The target is a bacterial RNA polymerase sigma factor, or one domain of it: DDLTLQEALNGFLGMLGEEKRNIFLRRYWYLDSVAEIAKRFGVSQSKVKTTLFRIRKQLREYLRKEGYTV

The starting binder is a nanobody: EVQLVESGGGLVQAGDSLRLSCTASGRTYGILTMAWFRQAPGKEREFVSVISLLSGKTDYADSVRGRFSISADSAKNTVYLQMNSLKPEDTAVYYCAVEPFPGFGNVRSPEGYAHWGQGTQVTVSS

Modelled complex:
Amino acid sequence: DDLTLQEALNGFLGMLGEEKRNIFLRRYWYLDSVAEIAKRFGVSQSKVKTTLFRIRKQLREYLRKEGYTV
Amino acid sequence: EVQLVESGGGLVQAGDSLRLSCTASGRTYGILTMAWFRQAPGKEREFVSVISLLSGKTDYADSVRGRFSISADSAKNTVYLQMNSLKPEDTAVYYCAVEPFPGFGNVRSPEGYAHWGQGTQVTVSS
């Protein structure tokens, strides 16, 4: 409960595989669209969306477990 | 459970400036992206600007780039929109929006946002 959001996110990101982490950062740190991410990583837009959906669920669960109201 | 309150709208003349603000309260942990949209009468909500609370990176609709500037105080979950060189075509209700978790939608699309404020009216007369 004494972790900042940034510290909690760094911990969460450290638990992700490299592909998921990179997709997350492109979307939320660099504000790329799904289409831009798909082009950058050579994957389908559907793959990007599915990956972000799964990361979103995992992040919500992680933050709740760490005591954040999300 | 996230509440967004916009302020700063009003009636101004072409060429004037306004500064909008939007404060998020309630369940604000995990908010990564805050954005401004606007809706003119009879039109769909359109993207204005977005900022990443993680990096400070910004993006703008072409129609406002160079005139509007978005900034944030992430510690207070507050975003600002400085609107300079206002034109009558900027007349609209301006809405603040947030993704309470990493949404998977396009940051430029209304469908990418789960929580919206009630809006603040900006009217620019010639």

The site is mostly helical. It includes an aromatic cluster (target F24, Y28, W29, Y30), basic side chains (R27, K49, R56, R60) and the tail Y68 to V70. Numbering runs sequentially along each chain, not by an antibody scheme.

All structures and binding changes here are computed, with none measured. Each mutant is made from and compared with the baseline, the best design so far.

## Mutant 1

Q: What does S55L in the binder's CDR2 do?

A: Predicted affinity is lower. Leucine replaces a small hydroxyl side chain with a greasy one, but neither design docks reliably, so no contact explains the drop.

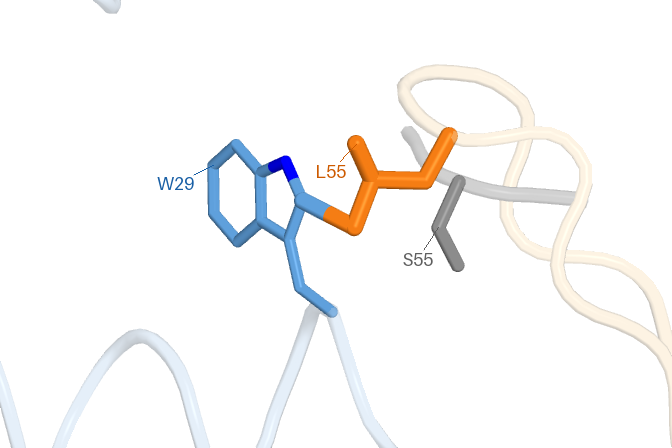
S55L near target W29, with the old side chain gray, the new one orange and target residues blue. The close-ups each come from a single predicted structure, whose polar contacts are dashed; only those that persist from model to model count as bonds in the text.

## Mutant 2

Q: How do E99G, P102A and G103R in CDR3 fare?

A: The trio is predicted to be deleterious. It makes the loop more positive and shifts its flexibility, but both binding modes are too uncertain to reveal a cause.

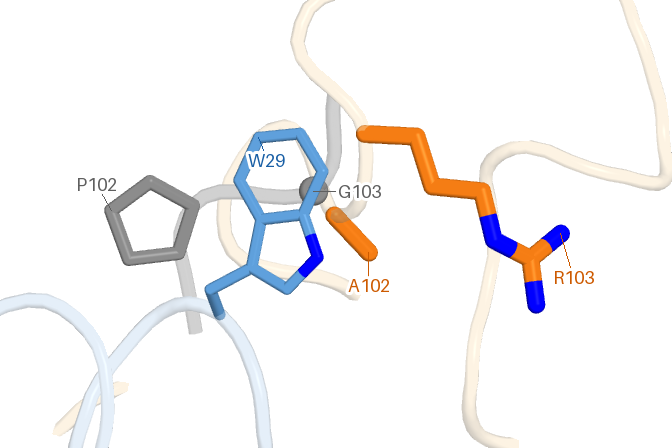
P102A and G103R with target W29, the two binders superimposed.

## Mutant 3

Q: What happens with F101E in CDR3?

A: Predicted affinity is much higher, and this becomes the baseline. The binder now adopts a credible pose, although E101 only grazes target R27, too little to explain the gain. An acid may suit this basic site better than phenylalanine does.

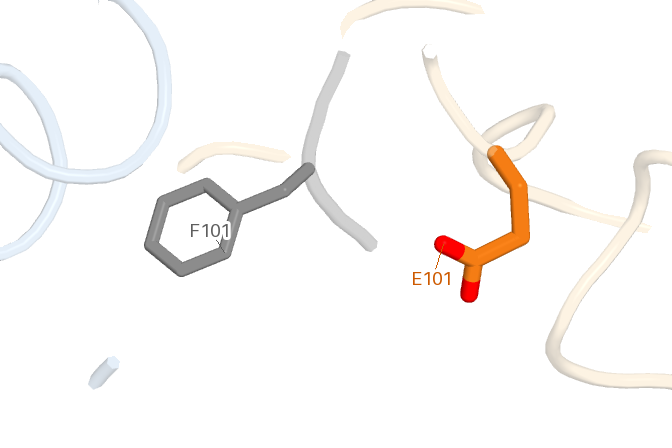
F101E with the two binders superimposed and no target residue close enough to draw.

## Mutant 4

Q: What comes of K57R in CDR2?

A: It is predicted to be neutral, so the baseline stays. Arginine keeps lysine's charge and its packing against target Y30. An added hydrogen bond to that residue's backbone brings no clear benefit.

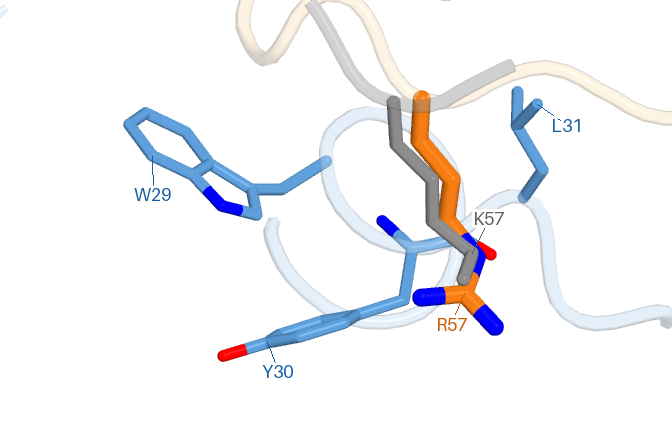
K57R beside target W29, Y30 and L31.

## Mutant 5

Q: What about R27Q and G30N in CDR1, with S52I in CDR2?

A: The modelled interface deteriorates sharply, leaving no dependable pose. In the baseline, binder R27 lies against target T69 and V70, and binder G30's backbone hydrogen-bonds to target R56. Binder S52 touches target L31 and bonds to the backbone of target Y28. Isoleucine lacks serine's hydroxyl, which is one possible cause.

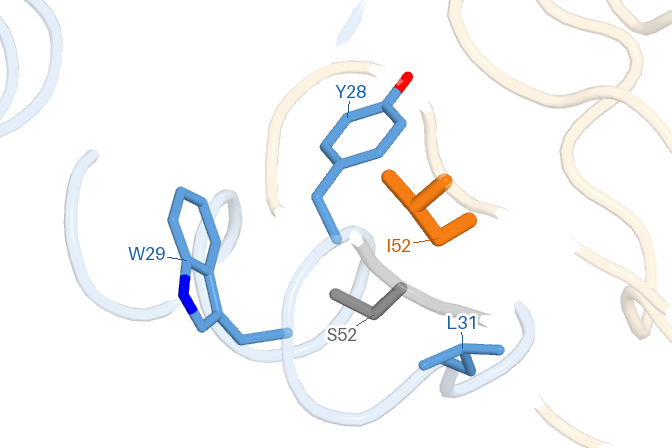
S52I among target Y28, W29 and L31.

## Mutant 6

Q: How does the binder respond to L53E and S55Y in CDR2, plus G105Y in CDR3?

A: Predicted affinity is far lower, and docking becomes uncertain. Binder L53 has no stable contact to lose, but S55 rests on target W29 and hydrogen-bonds to its backbone, while binder G105 pairs backbone to backbone with target V34. Tyrosines may crowd these close approaches.

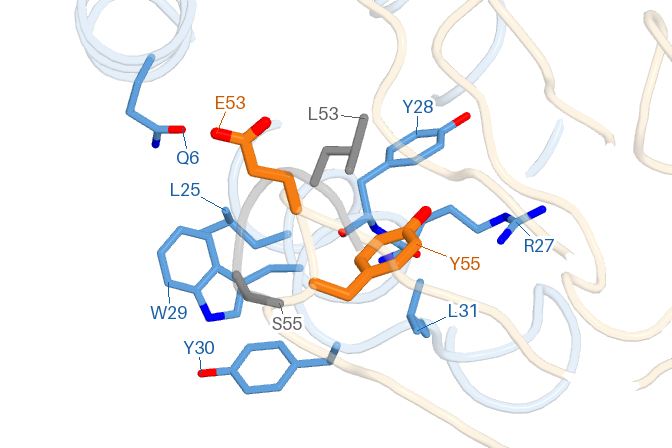
S55Y and L53E overlaid on the baseline pose, near target residues including Y28, W29 and Y30.

## Mutant 7

Q: What follows from Y29E in CDR1, with E99Y and G103R in CDR3?

A: The set is predicted to be strongly deleterious, with no trustworthy pose. The baseline's Y29 packs against target L5, Y68 and T69, its E99 forms a salt bridge with target R56, and its G103 brushes target K49. Removing that bridge and placing arginine near lysine could both hurt.

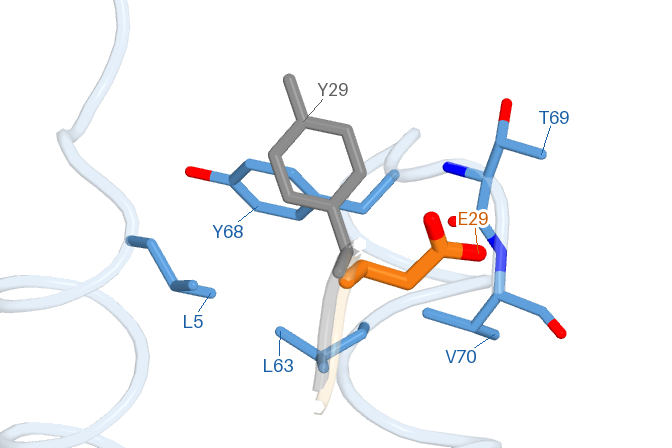
Y29E overlaid on the baseline pose, with target L5, L63 and Y68 to V70.

## Mutant 8

Q: What is the effect of R27I in CDR1 and F104G in CDR3?

A: The modelled interface deteriorates. Binder I27 still lies against target T69 and V70, and G104 keeps phenylalanine's backbone hydrogen bond to target R27. The contacts leave the loss unexplained, though glycine may loosen the loop.

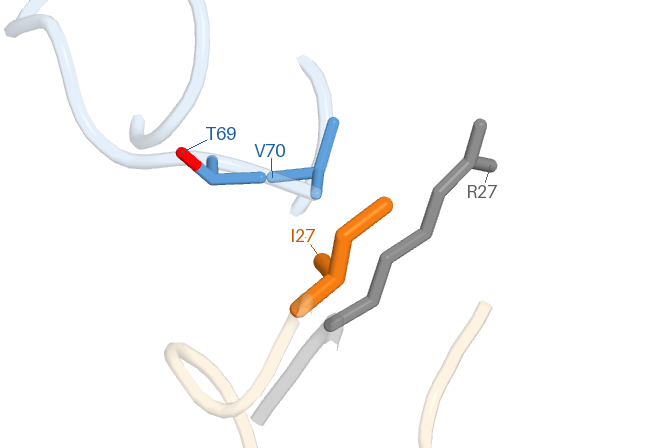
R27I against target T69 and V70.

## Mutant 9

Q: Where do T33S in CDR1 and E99R in CDR3 lead?

A: Predicted affinity is much lower, and the binder has no settled placement. Its original T33 only skims target Y28 and L31, whereas E99 pairs with target R56. Turning that attraction into repulsion seems the likelier cause, though the substitutions are not tested separately.

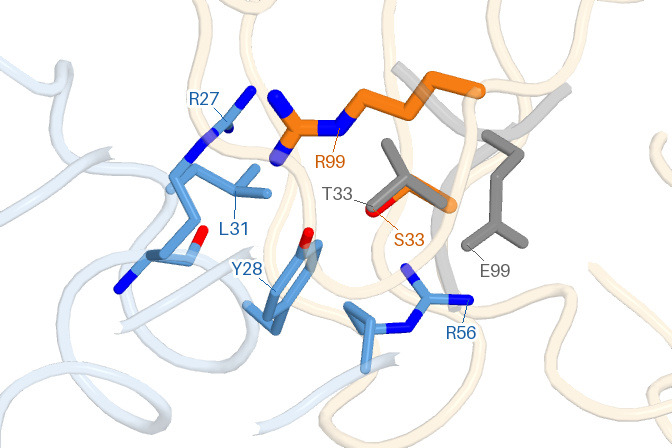
E99R and T33S overlaid on the baseline pose, with target R27, Y28, L31 and R56.

## Mutant 10

Q: What do L32T in CDR1 and P102S in CDR3 change?

A: Together they are predicted to be deleterious. Binder L32 packs against target F24, Y28 and R56, but threonine reaches only Y28. Binder P102 lightly touches target Y28, L52, F53 and R56, while serine rests on F53 alone. Other contacts shift too, but reduced nonpolar coverage of the aromatic patch is a plausible cost.

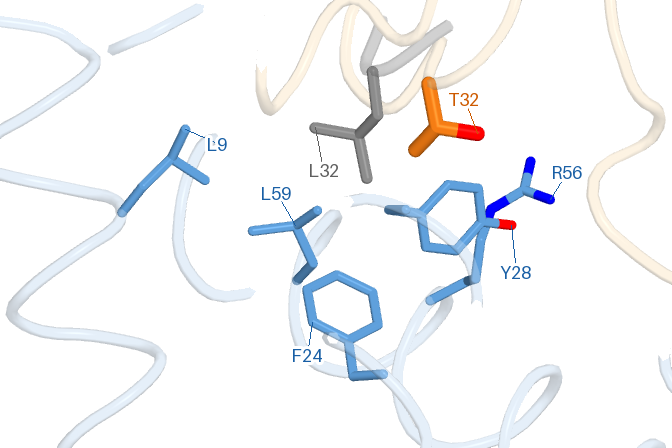
L32T among target L9, F24, Y28, R56 and L59.

## Mutant 11

Q: How does Y29I in CDR1 fare alongside S52N and K57Y in CDR2?

A: The modelled interface deteriorates greatly, and the pose becomes unreliable. The baseline uses Y29 against target L5 and the tail, S52 against target Y28 and L31, and K57 against target Y30. Asparagine may be too long to reproduce serine's hydrogen bond, but any of the three could be responsible.

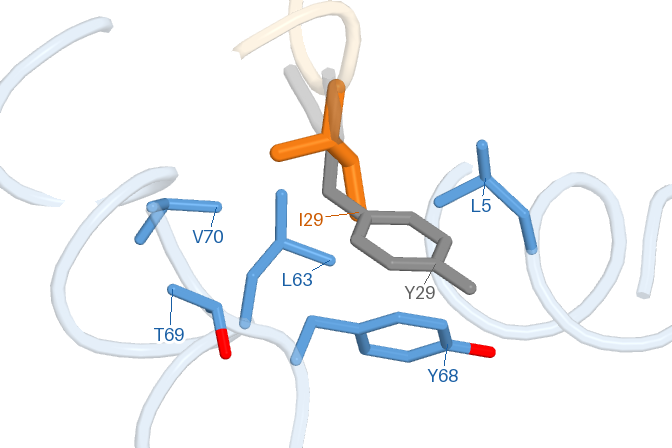
Y29I near target L5, L63 and Y68 to V70.

## Mutant 12

Q: What results from R27D, S55A and G103Q, one in each CDR?

A: Predicted affinity is far lower. Binder position 27 trades packing on target T69 and V70 for a salt bridge with target R60. Binder A55 still touches target W29 but loses serine's hydrogen bond, and binder Q103 gains a backbone bond to target K49. The new contacts apparently fail to offset the losses.

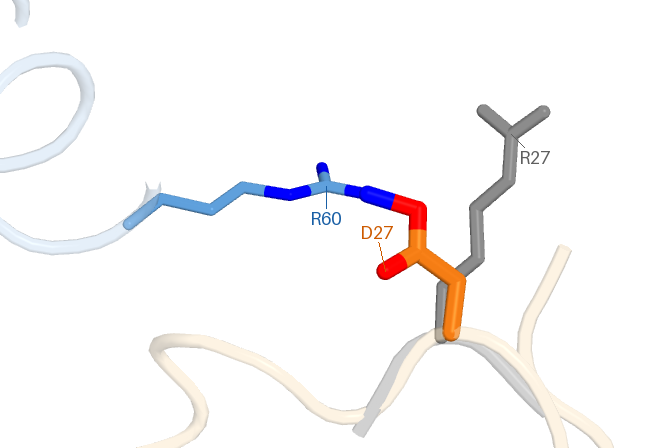
R27D with target R60, the two binders superimposed.

## Mutant 13

Q: What happens when CDR3 takes E101I and A114P?

A: The pair is predicted to be highly deleterious, and no convincing pose remains. Binder E101 only grazes target R27, and A114 has no lasting contact. A hydrophobic residue at 101 fares poorly here as in the starting design, suggesting the acid matters, though proline could also distort the loop.

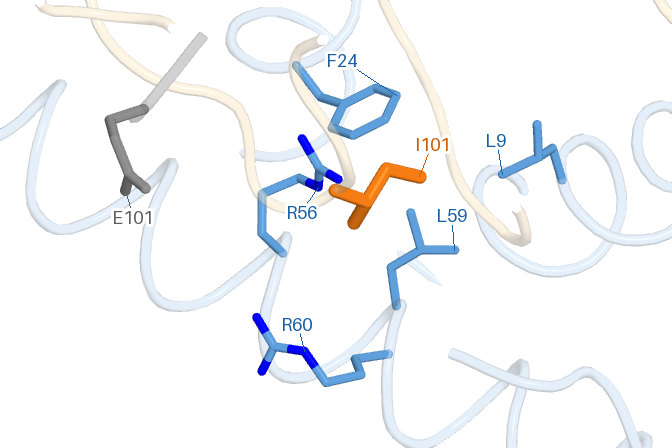
E101I overlaid on the baseline pose, near target L9, F24, R56, L59 and R60.

## Mutant 14

Q: What about T33W in CDR1, L54F in CDR2 and G103S in CDR3?

A: The modelled interface deteriorates severely, with docking left uncertain. In the baseline, L54 nestles against target Y28 and W29, T33 skims target Y28 and L31, and G103 brushes target K49. Two larger rings may overfill the space around target Y28.

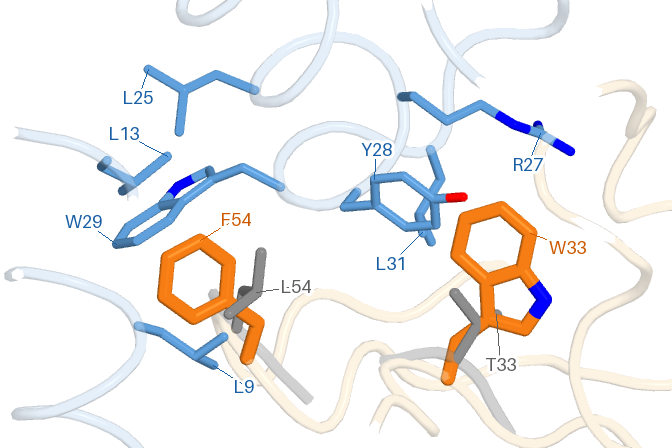
L54F and T33W near target residues including Y28, W29 and L31.

## Mutant 15

Q: How do Y29W and L32V in CDR1 fare?

A: Predicted affinity is much lower, without a reliable pose. Tryptophan may be too bulky where binder Y29 meets target L5, Y68 and T69. Valine may be too short to span target F24, Y28 and R56 as binder L32 does.

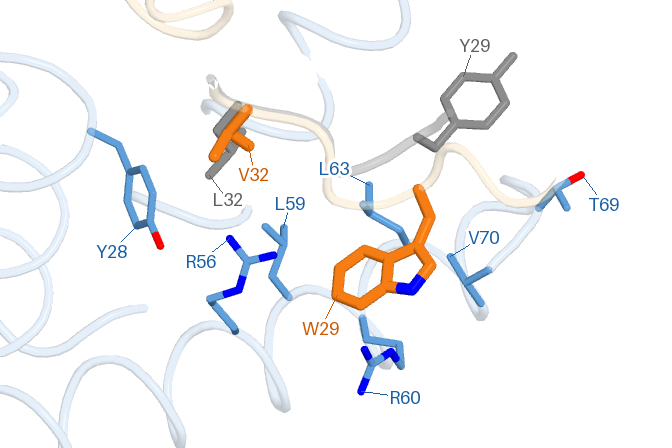
Y29W and L32V near target residues including Y28, R56, T69 and V70.

## Mutant 16

Q: What comes of Y29A, K57R and N106D, one in each CDR?

A: The combination is predicted to be beneficial and becomes the baseline. Binder A29 keeps only target Y68 of tyrosine's partners, so the ring appears dispensable. Binder R57 adds a bond to target Y30's backbone and packing on L31. Where binder N106 grazed target R27 and S33, aspartate packs on S33 and V34 and hydrogen-bonds to V34's backbone. K57R alone is neutral, hinting that the other two matter more.

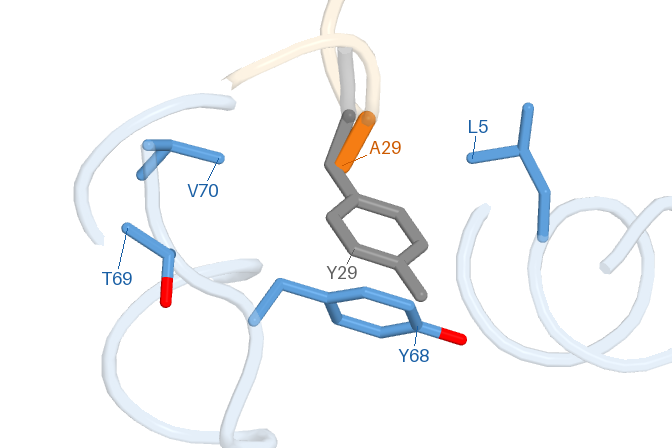
Y29A beside target L5 and Y68 to V70.

## Mutant 17

Q: What does P100G in CDR3 do?

A: Predicted affinity is essentially unchanged, and the baseline stands. Both residues make only glancing contact with target R56, so proline's rigidity seems unimportant here.

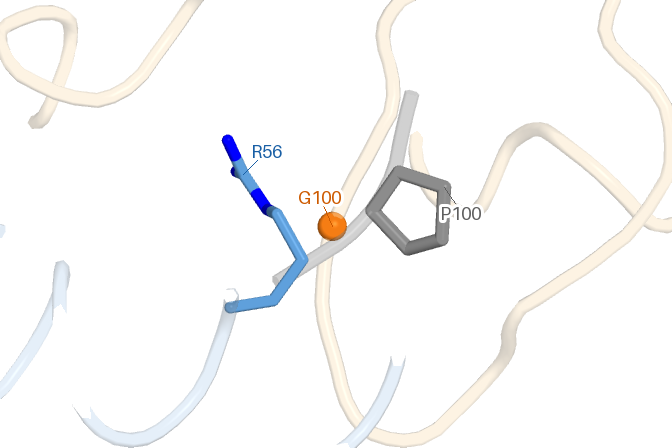
P100G near target R56.

## Mutant 18

Q: What is the effect of G30S in CDR1 and G112A in CDR3?

A: The modelled interface improves, and both are carried forward. Binder S30 keeps glycine's backbone bond to target R56, while A112 loses a faint contact with target R27. Elsewhere, binder E99 switches its salt bridge from target R56 to R27, binder E101 takes up R56, and binder G103's backbone bonds to target Y28. Replacing flexible glycines may favor this arrangement.

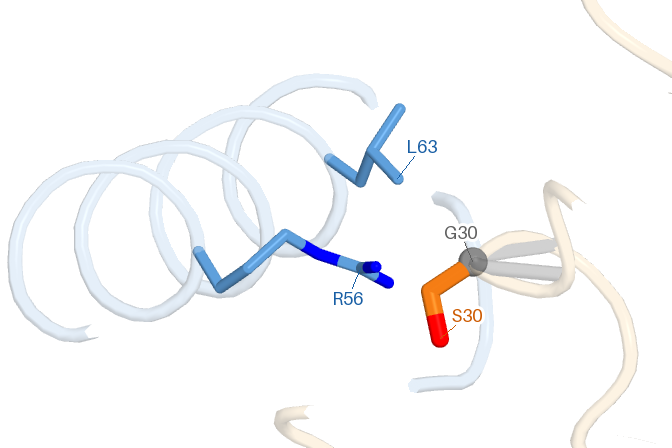
G30S near target R56 and L63.

## What the target wants

The best design carries Y29A, G30S, K57R, F101E, N106D and G112A, and its predicted affinity is far higher than at the start: EVQLVESGGGLVQAGDSLRLSCTASGRTASILTMAWFRQAPGKEREFVSVISLLSGRTDYADSVRGRFSISADSAKNTVYLQMNSLKPEDTAVYYCAVEPEPGFGDVRSPEAYAHWGQGTQVTVSS

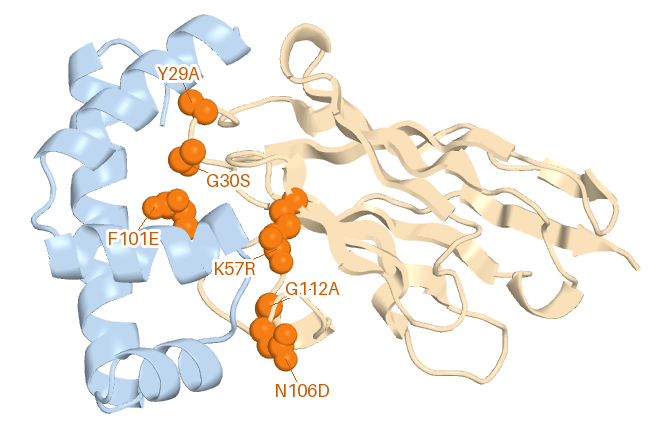
The final complex, with the target pale blue, the binder pale orange and substituted side chains as orange spheres.

The predictions favor CDR3 acids facing the target's arginines. Binder E101, the only substitution shown to help alone, bridges target R56 and R60, and binder E99 bridges target R27.

They also favor fitted nonpolar side chains: binder L32 on target F24 and Y28, L54 on target Y28 and W29, and P102 and F104 around target F53. Small hydroxyl residues suit binder 52 and 55, which bond to the target backbone at Y28 and W29. Binder R27 holds the target's tail, while the backbones of binder S30, G103 and G105 supply further hydrogen bonds. Binder 57 accepts lysine or arginine, and 100 accepts proline or glycine.

The predictions argue against removing either glutamate, shortening binder L32, replacing either CDR2 serine or enlarging binder G103 or G105. Most of these warnings come from combined substitutions, so individual blame remains uncertain.